Reshaping a minibinder for the copper chaperone PCu(A)C

The target is PCu(A)C, a copper chaperone from Oceanospirillales, and the sequence used here may be just one domain of it. Its site is a surface of strands bordered by loops, with several methionines alongside polar and aromatic side chains.

Target sequence: MRLHRFILTLLCGLSLSATVSASEELIISEGWVRVTPPGATNSAAYMTITNRSDTPLTLVAARTSTASMTQLHQSKMEMGMMKMEQQAEGIKLAAQSTLELKPGGYHVMLMGVTSPLNEGDQVMLVLEFSDGALRELLLPVLSQSPGQLPAATMTH

The starting design is a 75-residue minibinder with three helices: MNKELEKIRDEFFEEMGMFMFQFKKHEHYPEMMKIMEKFFKRFEEAAERGDIEAMRKIFERMQKEMEKLYRKYGQ

A model of the two together, with the target as the first chain:
């Protein structure tokens, strides 16, 4: 009687606590991949990453079967010219912070994209973080960031 | 207002950066960049006066020219 009830109580408590904490601390939203015109061999992925934990993380890698190579890059304006620089040590994501990967800033560079990426396509991207966590994303291919919509005009 | 202008600028320069990254070692890169520098100059002039409509039109024209260059010199 005591041994049976003790075992059930212990197993129940452990499983519930672990599941809830893990799922809410790292949120990835507003992800998308840039279209490629014919003849373009590179694209980029963008997203918003929110770290709600007390532990700093680093985005260390990304992978996709859509590209032969991926790198983490930062776009910078230098001497009136845009330059893209690899972030070989990853991109830091402080505790309780939000990291934006956006045009003109940080992004996932997709290199050696041999099949065209058209609007309406989807790209599977796997992100790797410094704590060993993997995040699988299914990202829409778009011609511009999803927050920029033209005003709709109704014709009568 | 400033947010929309900044977003259009960021997207313009990102597309320019993607183009330059692909072609910077291409034998015809100087010729391609002469074309792109004209769009860059016009775009910056429109941005300095806050003319968002002009910025969008210049961006669309640059995109059309980039499509030609990608087809001609890309894989």
């Amino acid at each position: 009687m005591r041994l049976h009830r003790f075992i059930l109580t212990l197993l129940c408590g452990l499983s519930l606590s672990a599941t809830v904490s893990a799922s809410e601390e790292l949120i990835i939203s507003e992800g998308w991949v840039r279209v490629t015109p014919p003849g373009a061999t590179n694209s980029a992925a963008y997203m918003t990453i929110t770290n709600r934990s007390d532990t700093p993380l680093t985005l260390v890698a990304a992978r996709t079967s859509t590209a032969s190579m991926t790198q983490l890059h930062q776009s910078k304006m230098e001497m009136g010219m845009m330059k893209m620089e690899q972030q070989a040590e990853g991109i830091k994501l402080a505790a309780q912070s939000t990291l934006e990967l956006k045009p003109g800033g940080y992004h996932v560079m997709l290199m050696g994209v041999t099949s065209p990426l058209n609007e309406g396509d989807q790209v599977m991207l796997v992100l790797e973080f410094s704590d060993g966590a993997l995040r699988e994303l299914l990202l829409p291919v778009l011609s511009q960031s999803p927050g920029q919509l033209p005003a709709a005009t109704m014709t009568h | 207002m400033n947010k929309e202008l900044e977003k259009i600028r960021d997207e313009f320069f990102e597309e320019m950066g993607m183009f330059m990254f692909q072609f910077k070692k291409h034998e015809h890169y100087p010729e391609m960049m002469k074309i792109m520098e004209k769009f860059f100059k016009r775009f910056e002039e429109a941005a300095e006066r806050g003319d968002i409509e002009a910025m969008r039109k210049i961006f669309e024209r640059m995109q059309k020219e980039m499509e030609k260059l990608y087809r001609k010199y890309g894989q």

Every structure and every change in binding described here is computed, and none is measured. Each variant is compared with the template, the best design up to that point. Substitutions always belong to the binder, and the residues they contact belong to the target.

We begin with E14K+Q75E. E14, on helix 1, hydrogen bonds to the target's Y46, S75, H107 and G104 backbone, while Q75, at the binder's tail, rests on T41. For this variant, the predicted affinity declines sharply. No reliable bound structure emerges, so new contacts cannot be described. Lysine may be unable to replace a hydrogen bond acceptor, particularly near the target's positive R34, though Q75E could contribute. The starting design remains the template.

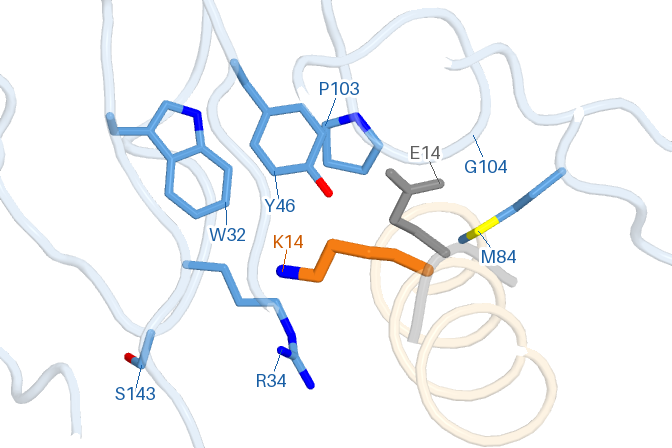
E14K near target R34, Y46 and P103, with the old side chain gray, the new one orange and target residues blue. The close-ups each come from a single predicted structure, whose polar contacts are dashed; the discussion ignores those that don't recur across predictions.

E14D+M18L alters the same glutamate and a helix 1 methionine that lies against N42, S43, M84 and M109. Judged against the template, the modelled hold on the target is firmer. D14 keeps the hydrogen bond to Y46 and forms a salt bridge with R34, while L18 contacts M84 and M109. The shorter acid may place its charge better, and leucine stays hydrophobic with less flexibility to lose on binding. Neither can be credited alone, and both enter the template.

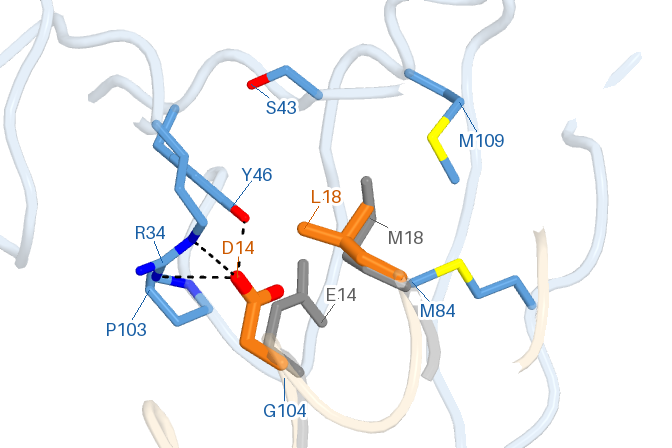
E14D+M18L among target R34, Y46, M84 and M109.

In F13W+Q22H, both on helix 1, the phenylalanine being replaced touches M77 and M82, and the glutamine hydrogen bonds to the backbone of G39 and T41. The pair is expected to weaken binding. W13 keeps both methionine contacts, but H22 merely leans on A40 and T41. Losing the backbone hydrogen bonds is a plausible cause, although tryptophan's bulk may also matter. The template is unchanged.

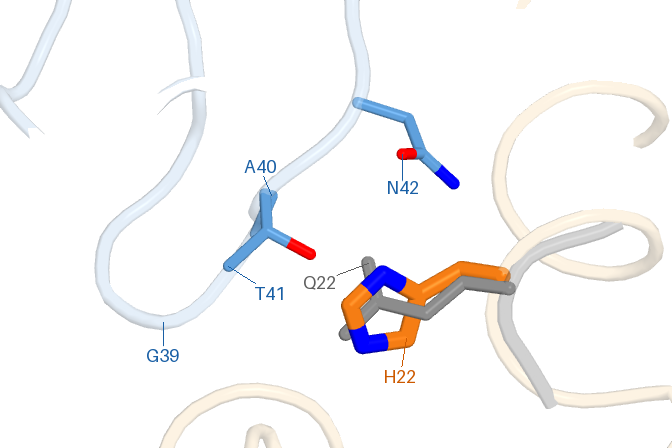
Q22H beside target G39, A40 and T41.

E11D+L18Y changes the leucine on M84 and M109, along with a helix 1 glutamate that pairs with R34 and reaches P103, Q144 and S145. Here the prediction is that binding drops steeply. D11 only grazes P103, while Y18 extends to R34, A44, Y46 and H107. The large ring may crowd the space used by the binder's acids, a reminder that added contacts need not mean a better fit.

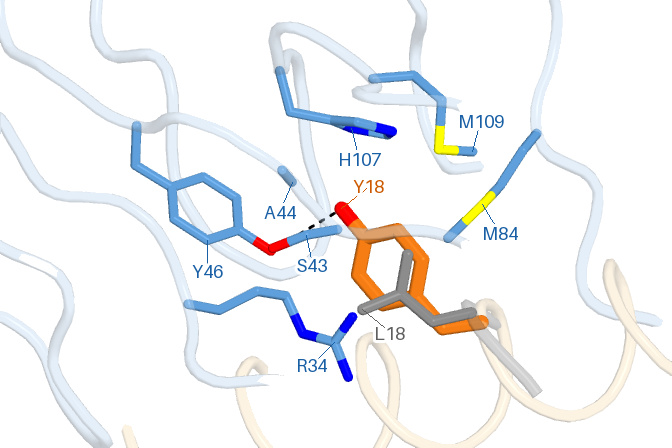
L18Y among target R34, A44, Y46, M84 and H107.

Q22T+G74Q replaces the glutamine bonded to the G39 and T41 backbone, and a tail glycine that skims G39. The substitutions greatly lower predicted binding. T22 hydrogen bonds to N42 instead, and Q74 bonds to T41. Threonine is probably too short to reach the original partners, and a bond from the tail apparently does not compensate.

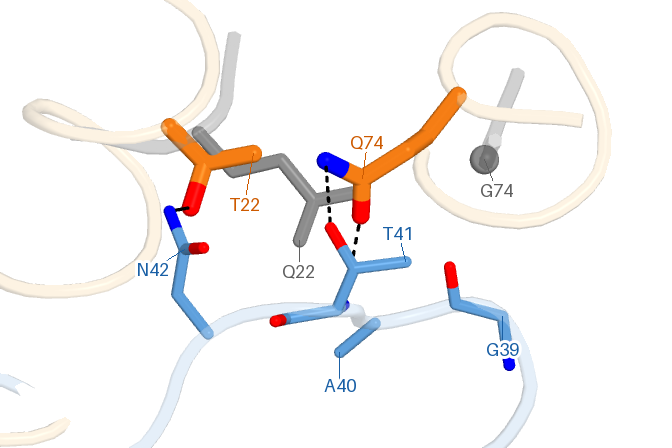
Q22T+G74Q along target G39, A40, T41 and N42.

M33E+F40I lies on helix 2, where M33 has no stable target contact and F40 touches M77. For this variant, the computed affinity improves. I40 settles against M81, which E33 just brushes. Isoleucine may fit this methionine-rich edge better, and glutamate may suit an exposed position, but these modest contact changes do not settle the cause. Both are carried forward, giving a template with E14D+M18L+M33E+F40I.

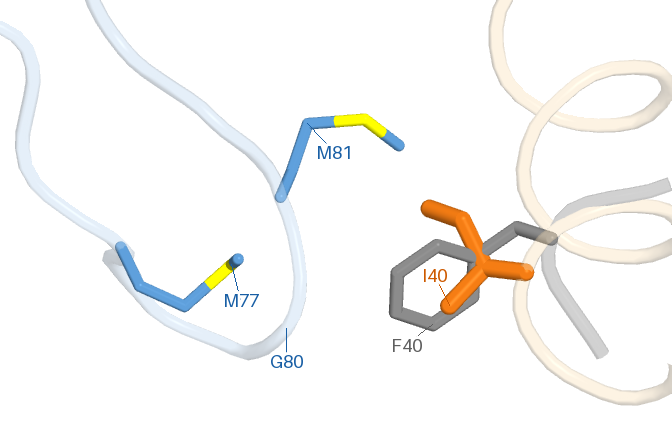
F40I near target M77, G80 and M81.

D14W+F21Y replaces the aspartate that engages R34 and Y46, and a helix 1 phenylalanine lying on H73, M109 and M111. Compared with the template, the predicted hold is far looser. Y21 keeps those neighbours and hydrogen bonds to Q71 and H73. W14 presses on R34, S43, A44 and M84 without the former polar bonds, and the binder's E11 also loses its salt bridge. As with lysine earlier, removing the acid at position 14 is the likelier problem.

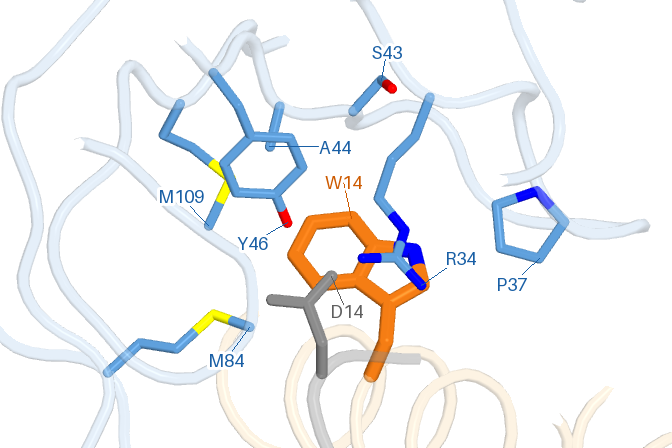
D14W among target R34, S43, A44, Y46 and M84.

E11D+E37R shortens the glutamate paired with R34 and reverses the charge of a helix 2 residue that scarcely reaches M81. This is expected to leave binding about as it is. D11 retains the salt bridge and bonds to S145, while R37 bonds to the M79 backbone. Since E11D is tolerated here, L18Y becomes the stronger suspect in their earlier pairing. With no clear gain, the template stays.

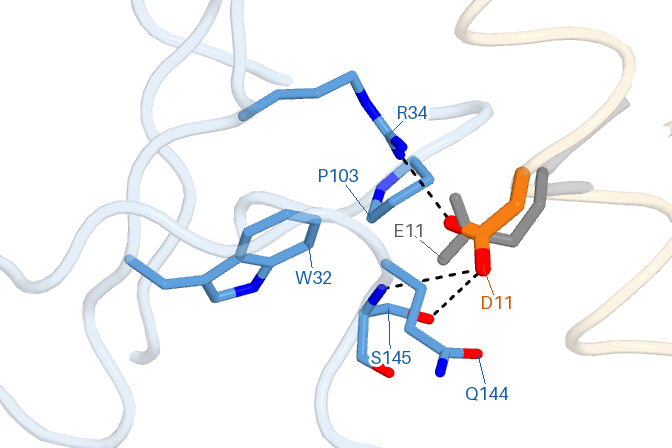
E11D near target R34, P103 and S145.

F13L+E67D changes the phenylalanine on M77 and M82, and a helix 3 glutamate with no lasting contact. In the model, binding stays put. L13 touches the same methionines, and D67 barely reaches P37. Methionine side chains are pliable, which may let them accommodate an aliphatic partner as readily as a ring. Neither substitution is kept.

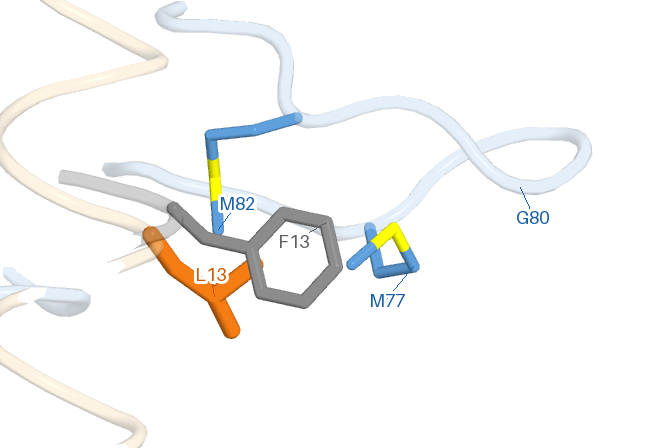
F13L beside target M77 and M82.

D10H+F13W revisits that phenylalanine, together with a helix 1 aspartate at the fringe of P103 and G104. Here the substitutions lower predicted binding. H10 remains peripheral, whereas W13 spreads onto M81, and the binder's I40 loses its contact there. Both variants containing F13W have fared worse, suggesting that tryptophan is too large, although it is never tested alone.

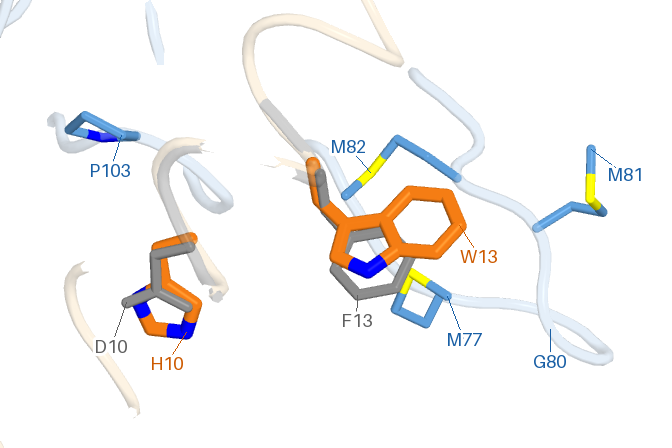
D10H+F13W near target M77, M81, M82 and P103.

Q22I+Q75L puts hydrophobic residues in place of the glutamine bonded to G39 and T41 and the tail glutamine that now only skirts them. The variant's predicted affinity declines severely. I22 lies against N42, L75 hardly touches T41, and the binder's E11 and E15 lose contacts with R34. Isoleucine's side chain cannot hydrogen bond, so the target loop probably loses an anchor.

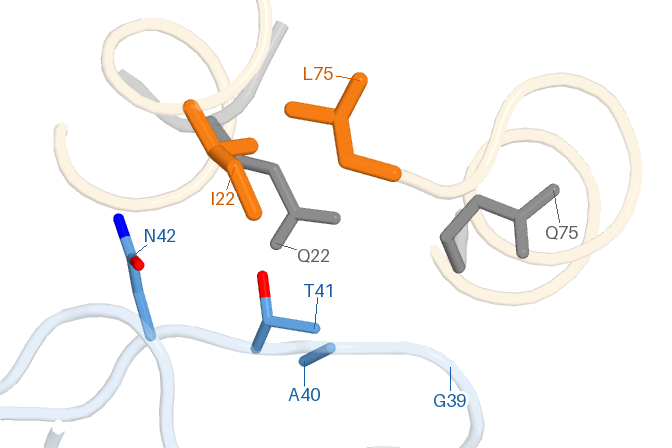
Q22I+Q75L along target G39, A40, T41 and N42.

D10S+L18F changes the aspartate near P103 and the leucine on M84 and M109. Set against the template, its computed grip is much looser. S10 bonds to the P103 backbone and F18 reaches R34, S43 and A44, but the binder's E11 and D14 both lose their salt bridges to R34. This resembles the tyrosine result and suggests that a ring at position 18 disrupts the neighbouring charge pairs.

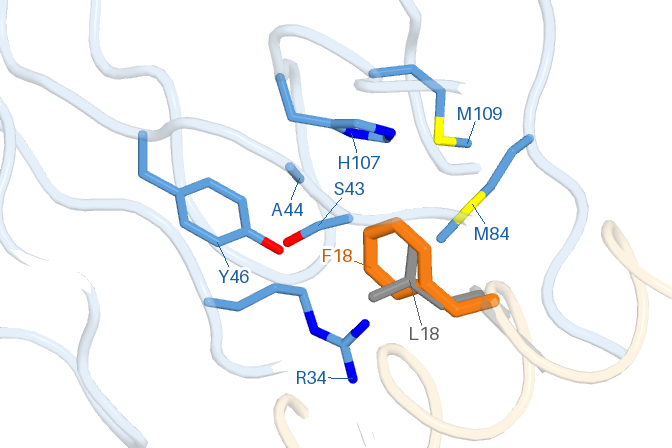
L18F among target R34, S43, A44, M84 and M109.

L18V+Q75I shrinks the same leucine and replaces the tail glutamine close to G39 and T41. The combination is expected to weaken binding. V18 touches N42 but no longer M84 or M109, while I75 stays marginal. Valine seems too short to reach the methionines, and its branching near the backbone is also less suited to a helix.

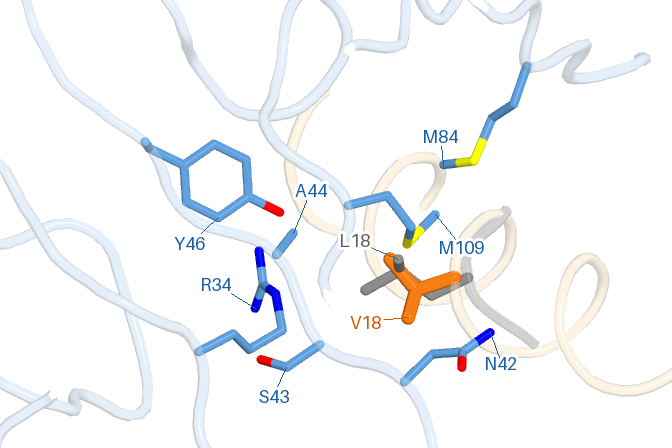
L18V near target N42, M84 and M109.

D10Y+E15Y removes two helix 1 acids, one at the edge of P103 and the other forming a salt bridge with R34. By the calculation, binding goes down a long way. Y10 rests on P103 and Y15 on P37 and P38, while the binder's D14 and Q22 lose hydrogen bonds to the G104 backbone and to T41, respectively. Aromatic rings often pair well with proline, but here that seems a poor exchange for the polar interactions.

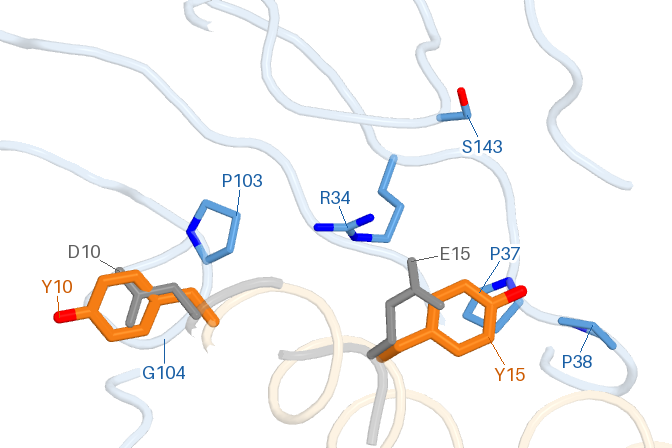
D10Y+E15Y near target R34, P37, P38 and P103.

K7H+I40V changes a helix 1 lysine that lightly touches Q144 and S145, and the isoleucine on M81. Here predicted binding remains steady. H7 meets Q148, V40 retains only a faint contact with G80 and M81, and the binder's M16 now touches M81. These small shifts may offset each other, or both positions may simply matter little. The template is retained.

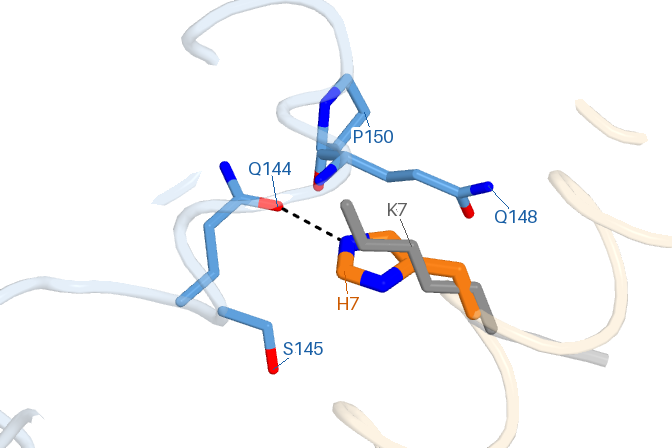
K7H near target Q144, S145 and Q148.

D10N+F13Y neutralizes the aspartate bordering P103 and G104 and adds a hydroxyl to the ring on M77 and M82. For this variant, the modelled affinity holds steady, so it is not adopted. Both new residues keep their predecessors' contacts. Position 10 apparently needs no charge, and position 13 has room for tyrosine.

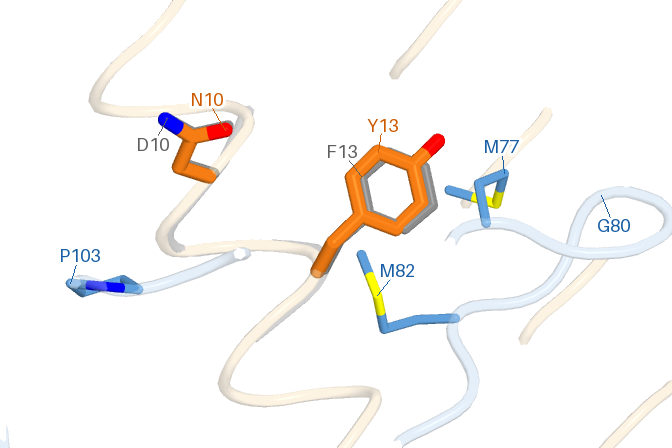
D10N+F13Y near target M77, M82 and P103.

R9E+E11R reverses two charges on helix 1, where R9 has no persistent target contact and E11 pairs with R34. Relative to the template, the predicted hold is looser. E9 stays clear of the target. R11 hydrogen bonds to Q144 but puts a positive charge close to R34, and that repulsion is the likely cost.

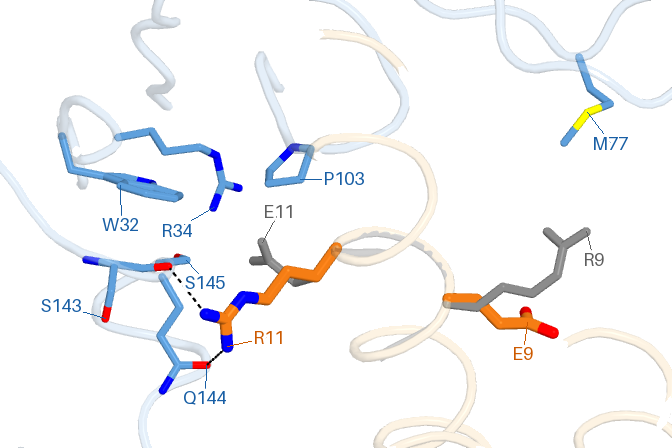
R9E+E11R with target R34, Q144 and S145.

E11Y+E67R replaces the same salt-bridging glutamate and the helix 3 glutamate that makes no regular contact. Binding is expected to stay much as it is, so the template stands. Y11 lies against W32, P103 and Q144 and hydrogen bonds to Q148 and the S145 backbone, while R67 grazes P37. These contacts may make up for the missing salt bridge, suggesting that position 11 can do without a negative charge even though a positive one appears unwelcome.

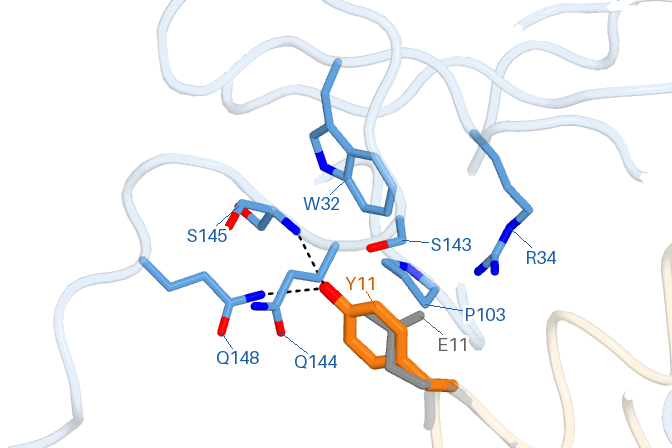
E11Y among target W32, P103, Q144, S145 and Q148.

The best design overall carries E14D+M18L+M33E+F40I. It is predicted to bind better than the starting design, with a confidently modelled interface.

Final sequence: MNKELEKIRDEFFDEMGLFMFQFKKHEHYPEMEKIMEKFIKRFEEAAERGDIEAMRKIFERMQKEMEKLYRKYGQ

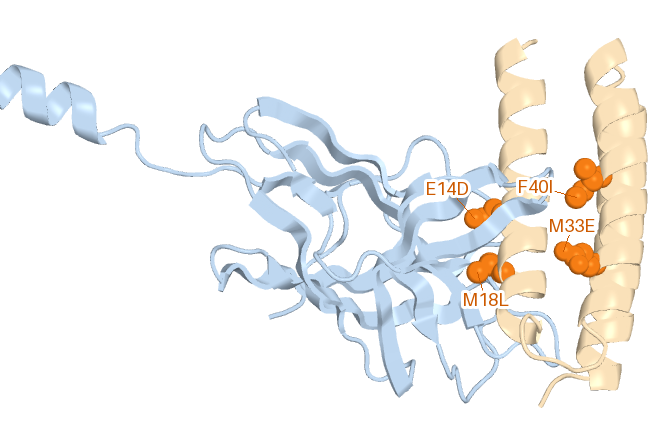
The final complex, with the target pale blue, the binder pale orange and side chains that differ from the start shown as orange spheres.

The predictions favor a binder whose first helix carries most of the interface, though paired substitutions make each position's role an inference. The target's R34 is best met by acids: aspartate at binder position 14, which also bonds to Y46 and the G104 backbone, and glutamate at 15. Position 11 accepts glutamate, aspartate or tyrosine. Glutamine is favored at 22, having the reach and polarity to bond to the G39 and T41 backbone.

The target's methionines call for hydrophobic side chains of the proper size: leucine at 18 against M84 and M109, and phenylalanine, leucine or tyrosine at 13 against M77 and M82. The binder's F21 covers H73, M109 and M111, isoleucine or valine serves at 40 near M81, and Y70, never varied, rests on the loop around P37.

The predictions argue against positive charge at 11 or 14, tryptophan at 13 or 14, tyrosine at 15, rings or valine at 18, and histidine, threonine or isoleucine at 22. Above all, they disfavor bulk that adds contacts at the expense of the polar bonds around R34.